The starting design is a 64-residue minibinder that lays its first and third helices against a largely helical face of its target, a histidine-containing phosphotransfer protein from Moraceae.

Target sequence: MEPNSTDPLREQLAIMRNSLLDEKMLDIHFRLLETLELENKEKPNFVEDTMNMYFESSAEKIAIFEDALENPPSDFSDLKRHIYQFKGSSGSVGAIKVMNEVVRLIECIDKGDIEGAKIVVQHIKKERDTLEGRLEPYFQVSFRSNYQKSIFDSLY

Starting design: DDDDDDEAKEIVAVLIFGLLFYYNDIDDDDDDDVEKARDEAIEFAKEYSVSELIEIFQYLLKLF

Predicted complex (target, then binder):
Amino acid sequence: MEPNSTDPLREQLAIMRNSLLDEKMLDIHFRLLETLELENKEKPNFVEDTMNMYFESSAEKIAIFEDALENPPSDFSDLKRHIYQFKGSSGSVGAIKVMNEVVRLIECIDKGDIEGAKIVVQHIKKERDTLEGRLEPYFQVSFRSNYQKSIFDSLY
Amino acid sequence: DDDDDDEAKEIVAVLIFGLLFYYNDIDDDDDDDVEKARDEAIEFAKEYSVSELIEIFQYLLKLF
């Protein structure tokens, strides 16, 4: 099991990730991402790249939700498609607090509760922003760990 | 190492299935249909490399 048995950066990453799991900010799907990164040496930044794709897409989705709720369309089909897309991406990366709020958004839309939906979108935005902020130090440690390994591999 | 590759393929298949499952909002009052769909995704993934499956997952994530 590898060079990380005495690697303090790897231990720090595990502590940070376990804290996020214990707080329910992430679920087991994030661990699956980490496992893939370790097993696929061709993509050493896989977890960070994947989460950045998620955060960029989520920001676009939230803007779509905000615009639609301020100027409600006569047909919510396109909005619901975007909401379900966001539910899918949130679930797949382990953003469970965000996903749970997206489910609440669907419930508001199904009931025609537009004012409730606006409130839930702000909760989604807060949970998404909180998760991104909590992962920033995790990825800084991950970058240092990968940089040290890259320098070692280039010497031999 | 080959066993690790098979595990990685199953993990990526589960991630892709989860993304599509949550997106489609499959009715969970039929657990047999959900399990069958997951097993079919795992069988489908056996035709691809781990790297190809990862590219598919990330492509879907960006599309969503």

No laboratory measurement is involved: every structure is modelled, and each effect is judged from a computed assessment of the interface.

Along the binder's first helix, Ile11, Val12 and Leu15 cover a mostly hydrophobic patch around the target's Leu32, Leu33 and Leu36. Further on, Leu19, Tyr22 and Tyr23 follow the target's surface from Tyr84 to Ser92, and Asp25, in the adjoining loop, forms a salt bridge with the target's Lys87. The third helix sets Ile54, Phe57 and Gln58 against the target's Phe46, and Leu61 against its Thr50, Ser89 and Val93. The binder ends in Phe64, whose backbone hydrogen-bonds to the target's Ser57 and Lys61. Each mutant is made from, and compared with, the current lead, initially this design.

## Mutant 1: L15V/L19Q/S51N

The combination L15V/L19Q/S51N is predicted to bind worse than the starting design. Leu15 spans the target's His29, Leu32 and Leu33, whereas the shorter valine reaches only Leu32. Gln19 adds contact with the target's Gly88, and Asn51 adds a hydrogen bond to its Asn40. Lost hydrophobic coverage may outweigh these gains, although the changes cannot be separated.

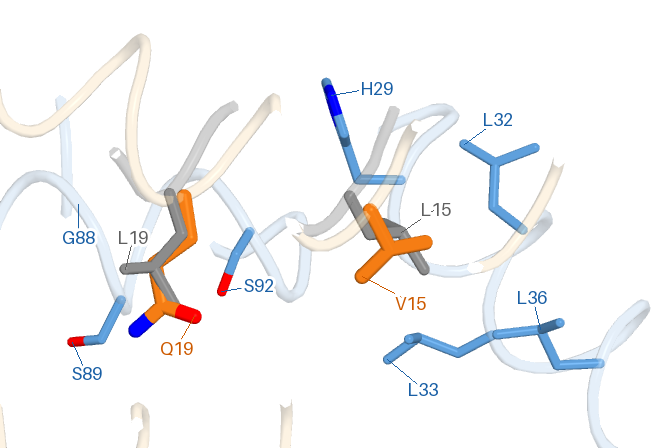
L15V and L19Q near the target's Leu32, Leu33 and Ser92, with old side chains in gray, new ones in orange and target residues in blue. Each close-up shows one of several predicted models, with close polar atoms joined by dashes; the text follows the consensus of the predictions, so the two can differ.

## Mutant 2: F57Y

With F57Y, the modelled interface improves. The ring still lies against the target's Leu33, Phe46 and Ser92, and the added hydroxyl can now hydrogen-bond to Ser92. Tyrosine probably suits this site because it satisfies a polar group at the edge of a hydrophobic patch without giving up aromatic packing. This mutant becomes the current lead.

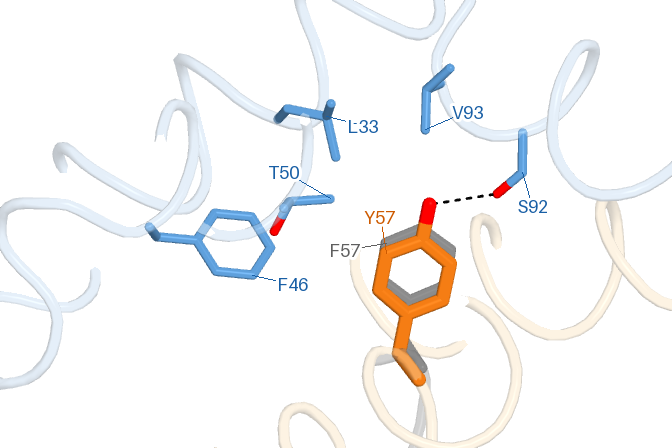
F57Y among the target's Leu33, Phe46 and Ser92.

## Mutant 3: L19M

L19M is favored by the calculation. Leucine rests on the target's Ser92, while methionine extends across Gly88 and Ser89 as well. These small residues leave the helix surface exposed, and a flexible, unbranched side chain plausibly follows it more closely. Met19 is carried forward with Tyr57.

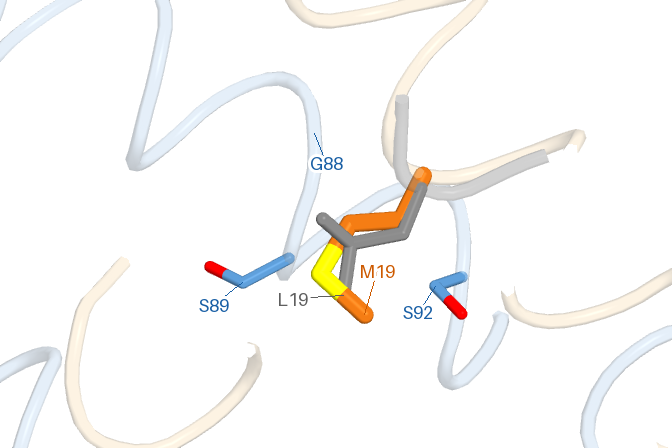
L19M beside the target's Gly88, Ser89 and Ser92.

## Mutant 4: M19A/Y22R/N24A

M19A/Y22R/N24A leaves predicted affinity about the same, and the current lead stands. Ala19 only grazes the surface that methionine covers. Arg22 keeps the target's Lys87 and Gly91 but trades contact with Met99 for a hydrogen bond to His29, while binder position 24 has no stable partner in either form. Gains may be offsetting losses, but methionine is evidently dispensable in this combination.

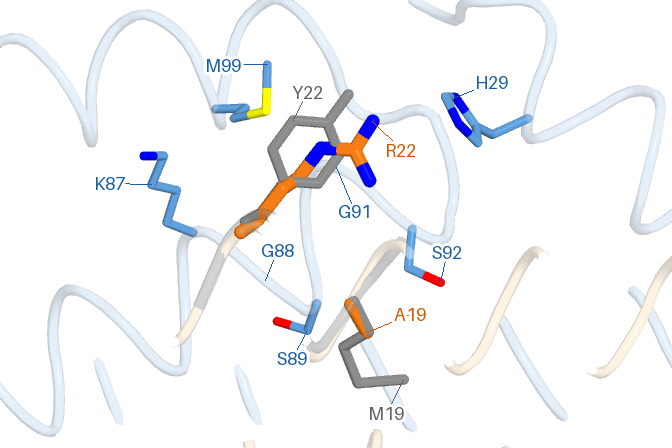
Y22R and M19A with the target's His29, Lys87, Gly88, Gly91 and Ser92.

## Mutant 5: F64W

F64W is computed to be unfavorable. Tryptophan still lies on the target's Gln85, but the terminal backbone loses its hydrogen bonds to the target's Ser57 and Lys61. Ser57 bonds instead to the backbone of the binder's Leu61, suggesting that the larger ring shifts the end of the chain.

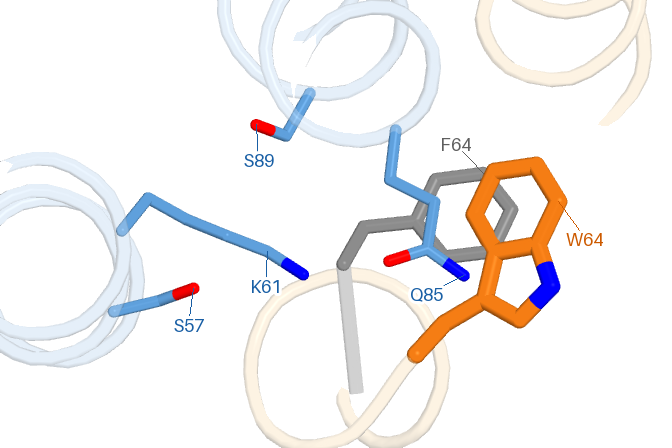
F64W near the target's Ser57, Lys61 and Gln85.

## Mutant 6: A8T

The calculation is indifferent to A8T, which is not retained. Like alanine, threonine merely brushes the target's Leu36 and Glu39, and appears too short to add useful packing.

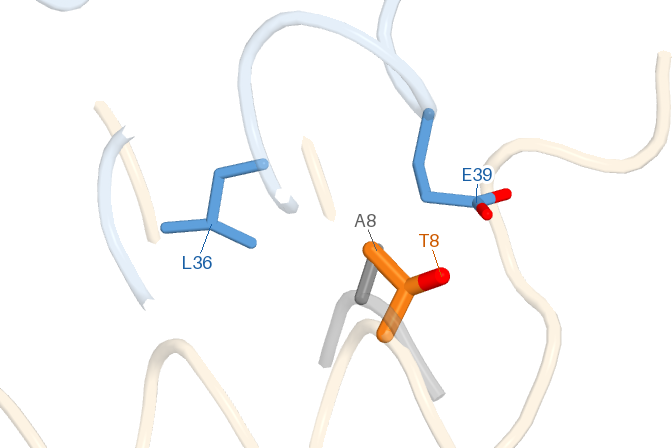
A8T opposite the target's Leu36 and Glu39.

## Mutant 7: E7R

E7R makes no appreciable difference to predicted binding and is set aside. Arginine replaces a like-charge approach to the target's Glu39 with a salt bridge. Such a pair may be worth little at the interface rim, where water can screen both charges.

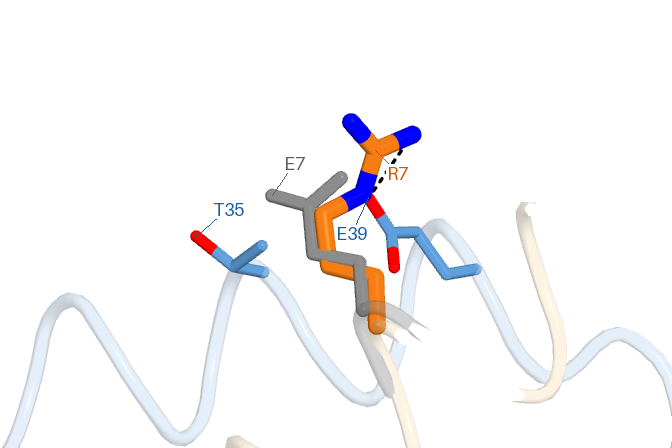
E7R next to the target's Thr35 and Glu39.

## Mutant 8: L15F/Y22V/Y23F

Predicted affinity falls sharply with L15F/Y22V/Y23F. Phe15 still covers the target's Leu32 and Leu33 but lacks the backbone hydrogen bond that Leu15 makes to Ser92 in the current lead. Val22 no longer reaches the target's Gly91 or Met99, and Phe23 exchanges Tyr84 for Arg81. The binder's Met19 and Tyr57 also lose packing, which suggests a wider disturbance that cannot be assigned to one change.

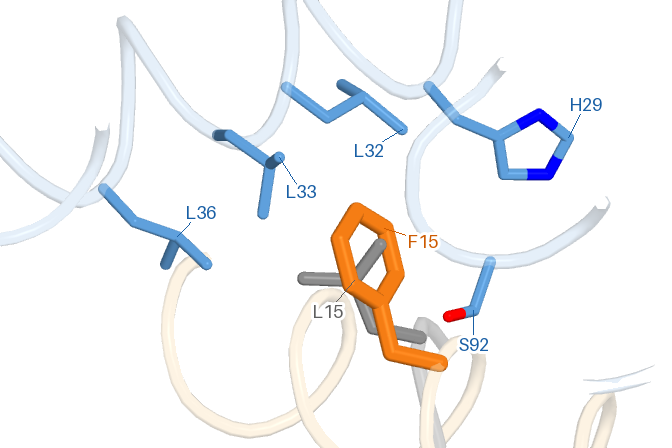
L15F against the target's His29, Leu32, Leu33 and Ser92.

## Mutant 9: L15S

The modelled interface deteriorates with L15S. Serine gives up the packing on the target's Leu32 and Leu33 and the backbone bond to Ser92, and the binder's Ile11 loses contact with the target's Leu36. This isolated change shows that position 15 matters in the model, probably because a small polar group cannot cover the hydrophobic patch.

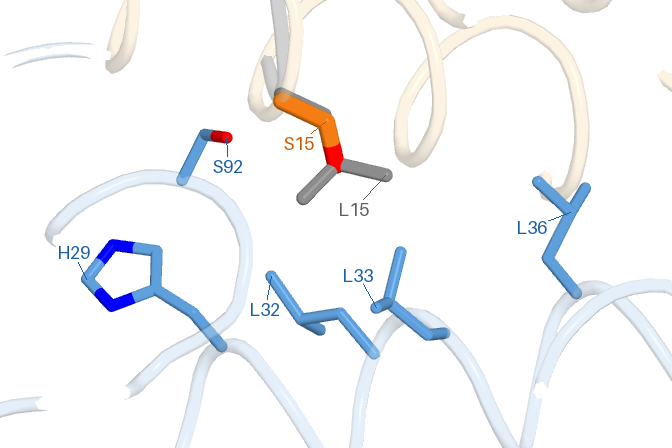
L15S facing the target's Leu32, Leu33, Leu36 and Ser92.

## Mutant 10: A8K/Q58R/L61T

A8K/Q58R/L61T is strongly disfavored by the calculation. Lys8 gains a hydrogen bond to the backbone of the target's Glu39, but the third helix loses much of its hold. Arg58 abandons glutamine's packing on the target's Phe46 and hydrogen bond to Thr50, and brings a positive charge near Lys43. Thr61 contacts only the target's Met53, whereas leucine fits among Thr50, Tyr54, Ser89 and Val93. Either third-helix change, or both, could account for the decline.

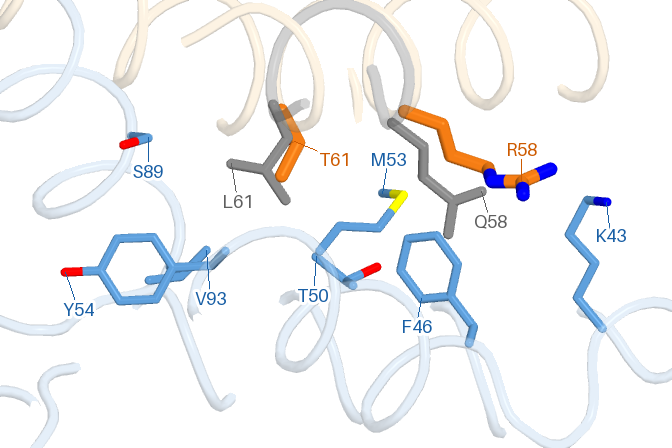
L61T and Q58R with the target's Lys43, Phe46, Thr50, Met53 and Val93.

## Mutant 11: K62E

K62E is computed to be neutral, so lysine stays. Both side chains lie against the target's Met53, presumably through their aliphatic portions, which would explain why reversing the charge matters little.

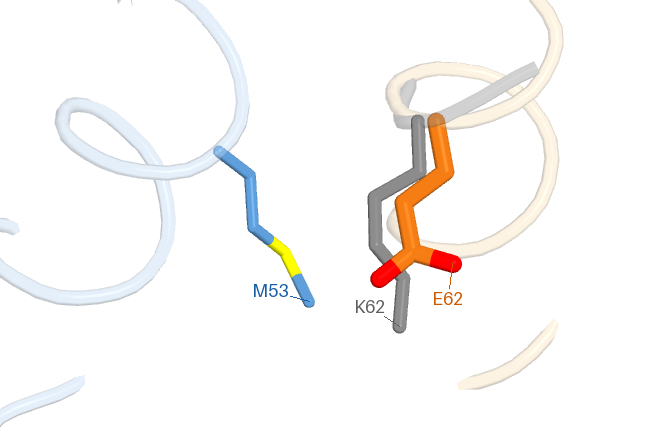
K62E alongside the target's Met53.

## Mutant 12: E7K/V12A/D30S

With E7K/V12A/D30S, the modelled interface is about as good as before, and the current lead is kept. Lys7 pairs with the target's Glu39, again without a net benefit. Ala12 has only marginal contact with the target's Leu36, on which valine packs, and binder position 30 stays clear of the target. Val12 therefore seems less critical than Leu15, unless the other changes mask its loss.

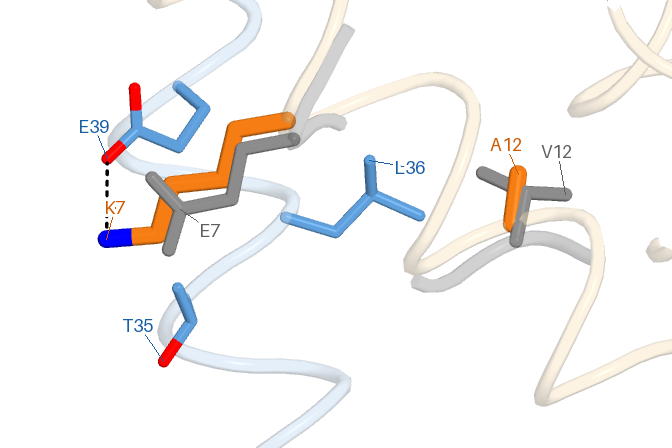
E7K and V12A near the target's Thr35, Leu36 and Glu39.

## Mutant 13: M19H

The M19H mutant is predicted to bind worse. Histidine touches the target's Gly88, Ser89 and Ser92 just as methionine does, so its own contacts do not explain the result. Elsewhere, the binder's Leu15 loses its backbone bond to the target's Ser92, and Leu61 leaves the target's Thr50. A rigid, polar ring may sit less easily here and displace its neighbors.

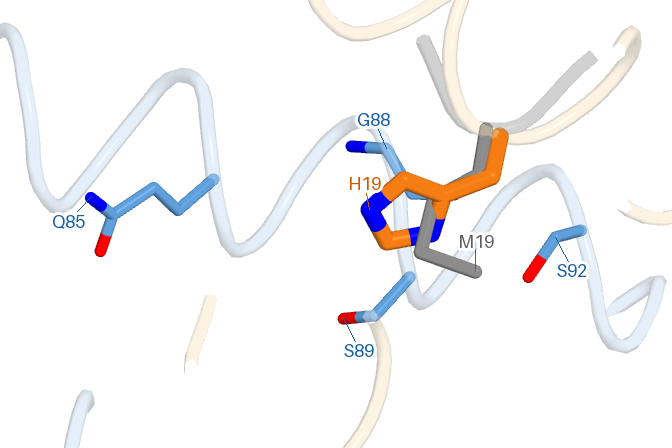
M19H over the target's Gly88, Ser89 and Ser92.

## Mutant 14: Y23N

Predicted affinity holds steady with Y23N, which is not adopted. Asparagine loses the packing on the target's Tyr84 but stays against Gln85 and hydrogen-bonds to its backbone, while the binder's Asp25 gains a hydrogen bond to Tyr84. Polar contacts apparently can stand in for the ring.

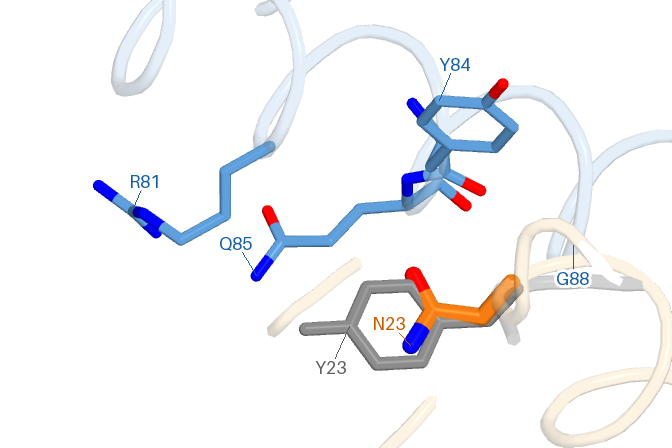
Y23N beside the target's Tyr84 and Gln85.

## Mutant 15: D4N/D25I/L63H

The calculation disfavors D4N/D25I/L63H. Ile25 keeps neither the salt bridge to the target's Lys87 nor the packing on Tyr84. Binder positions 4 and 63 have only glancing contacts to begin with, so removing the aspartate at 25 is the likeliest cause, though it is not isolated and Leu15 also loses contact with the target's Leu33.

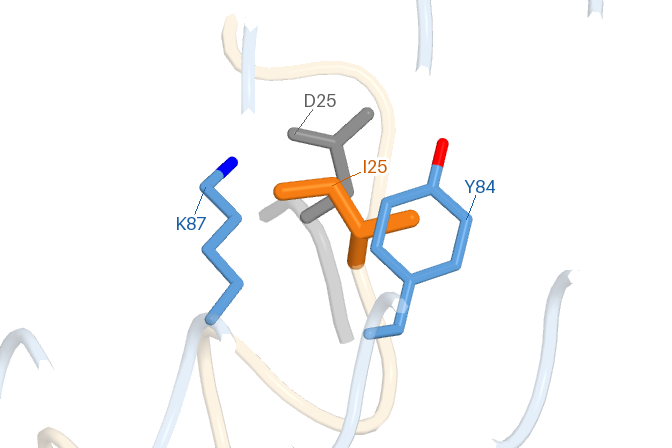
D25I with the target's Tyr84 and Lys87.

## Mutant 16: A8L/M19L/Q58F

For A8L/M19L/Q58F, predicted affinity falls. Leu8 gains packing on the target's Leu36, Glu39 and Asn40, but Leu19 reverses an earlier favorable change and loses the target's Ser89. Phe58 covers the target's Phe46, Thr50 and Met53 without glutamine's hydrogen bond, and the binder's Tyr57 slips off the target's Leu33. The losses may well conceal a gain at position 8.

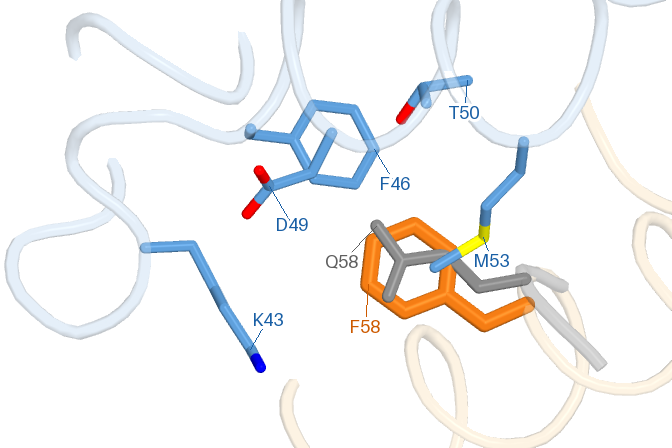
Q58F against the target's Phe46, Thr50 and Met53.

## Mutant 17: D4A/A8L/Y22K

D4A/A8L/Y22K is predicted to bind better. Leu8 packs on the target's Leu36 and Glu39, which alanine hardly reaches, and Ala4 removes a negative charge from the vicinity of Glu39. Lys22 preserves tyrosine's contacts with the target's Lys87, Gly91 and Met99, so reach may matter more there than aromaticity. The added packing is a reasonable explanation, but no mutant tests these changes singly. All three pass into the current lead.

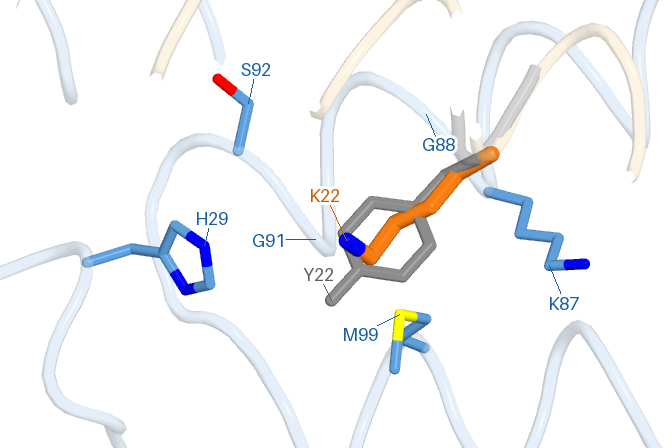
Y22K near the target's Lys87, Gly91 and Met99.

## Mutant 18: V14I/L15K/F64W

The modelled interface deteriorates markedly with V14I/L15K/F64W. Ile14 loses valine's faint contact with the target's Leu32. Lys15 hydrogen-bonds to the backbone of the target's His29 and Ser92 and touches Leu33, but leaves Leu32 and places a charge by the hydrophobic patch. Trp64, already unfavorable alone, again lacks the backbone bond to the target's Ser57. The binder's Ile11 and Lys22 also lose packing, so the damage probably has several sources.

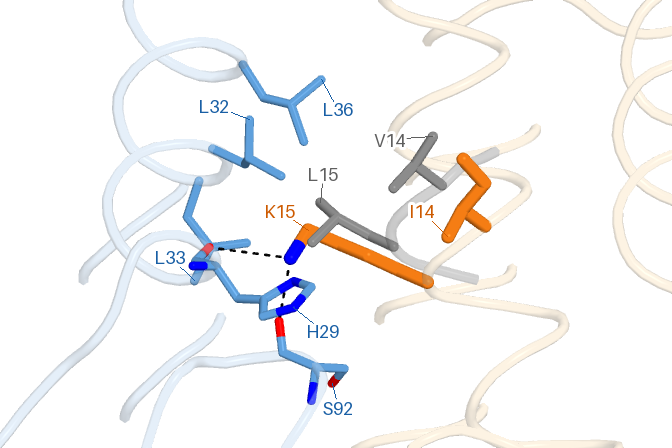
L15K and V14I with the target's His29, Leu32, Leu33 and Ser92.

## The final design and the target's preferences

The best design overall is mutant 17, which carries D4A/A8L/L19M/Y22K/F57Y. It is predicted to bind far better than the starting design, and its interface is modelled with confidence.

Final design: DDDADDELKEIVAVLIFGMLFKYNDIDDDDDDDVEKARDEAIEFAKEYSVSELIEIYQYLLKLF

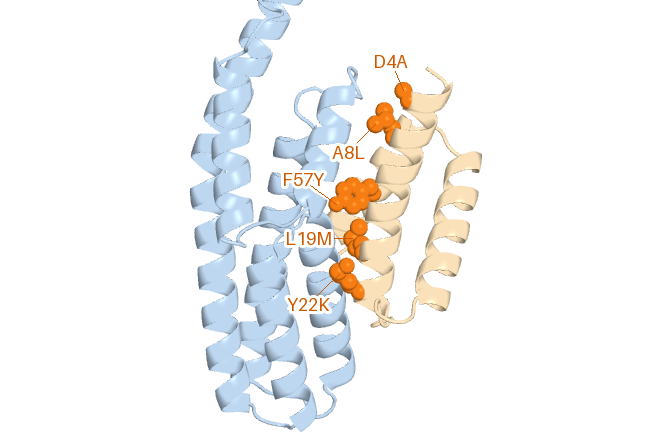
The final complex, with the target in pale blue, the binder in pale orange and the side chains that differ from the start as orange spheres.

The predictions favor aliphatic coverage of the target's Leu32 and Leu36 region, centered on the binder's Leu15, supported by Ile11 and probably extended by Leu8. Around the target's Ser92 they favor tyrosine at binder position 57, which both packs and hydrogen-bonds, and a flexible methionine at 19. Phenylalanine is preferred to tryptophan at 64. Evidence from combined changes also supports keeping Gln58 by the target's Thr50, Leu61 by its Val93, Asp25 by its Lys87, and a long side chain at 22. Binder positions 7, 23 and 62 tolerate the alternatives tried, and a salt bridge from position 7 to the target's Glu39 brings no computed gain.

The calculations argue against serine at 15, histidine at 19 and extra bulk at 64. Less directly, they caution against any other replacement of Leu15, against shortening Leu61, and against giving up the polar contacts of Asp25 and Gln58.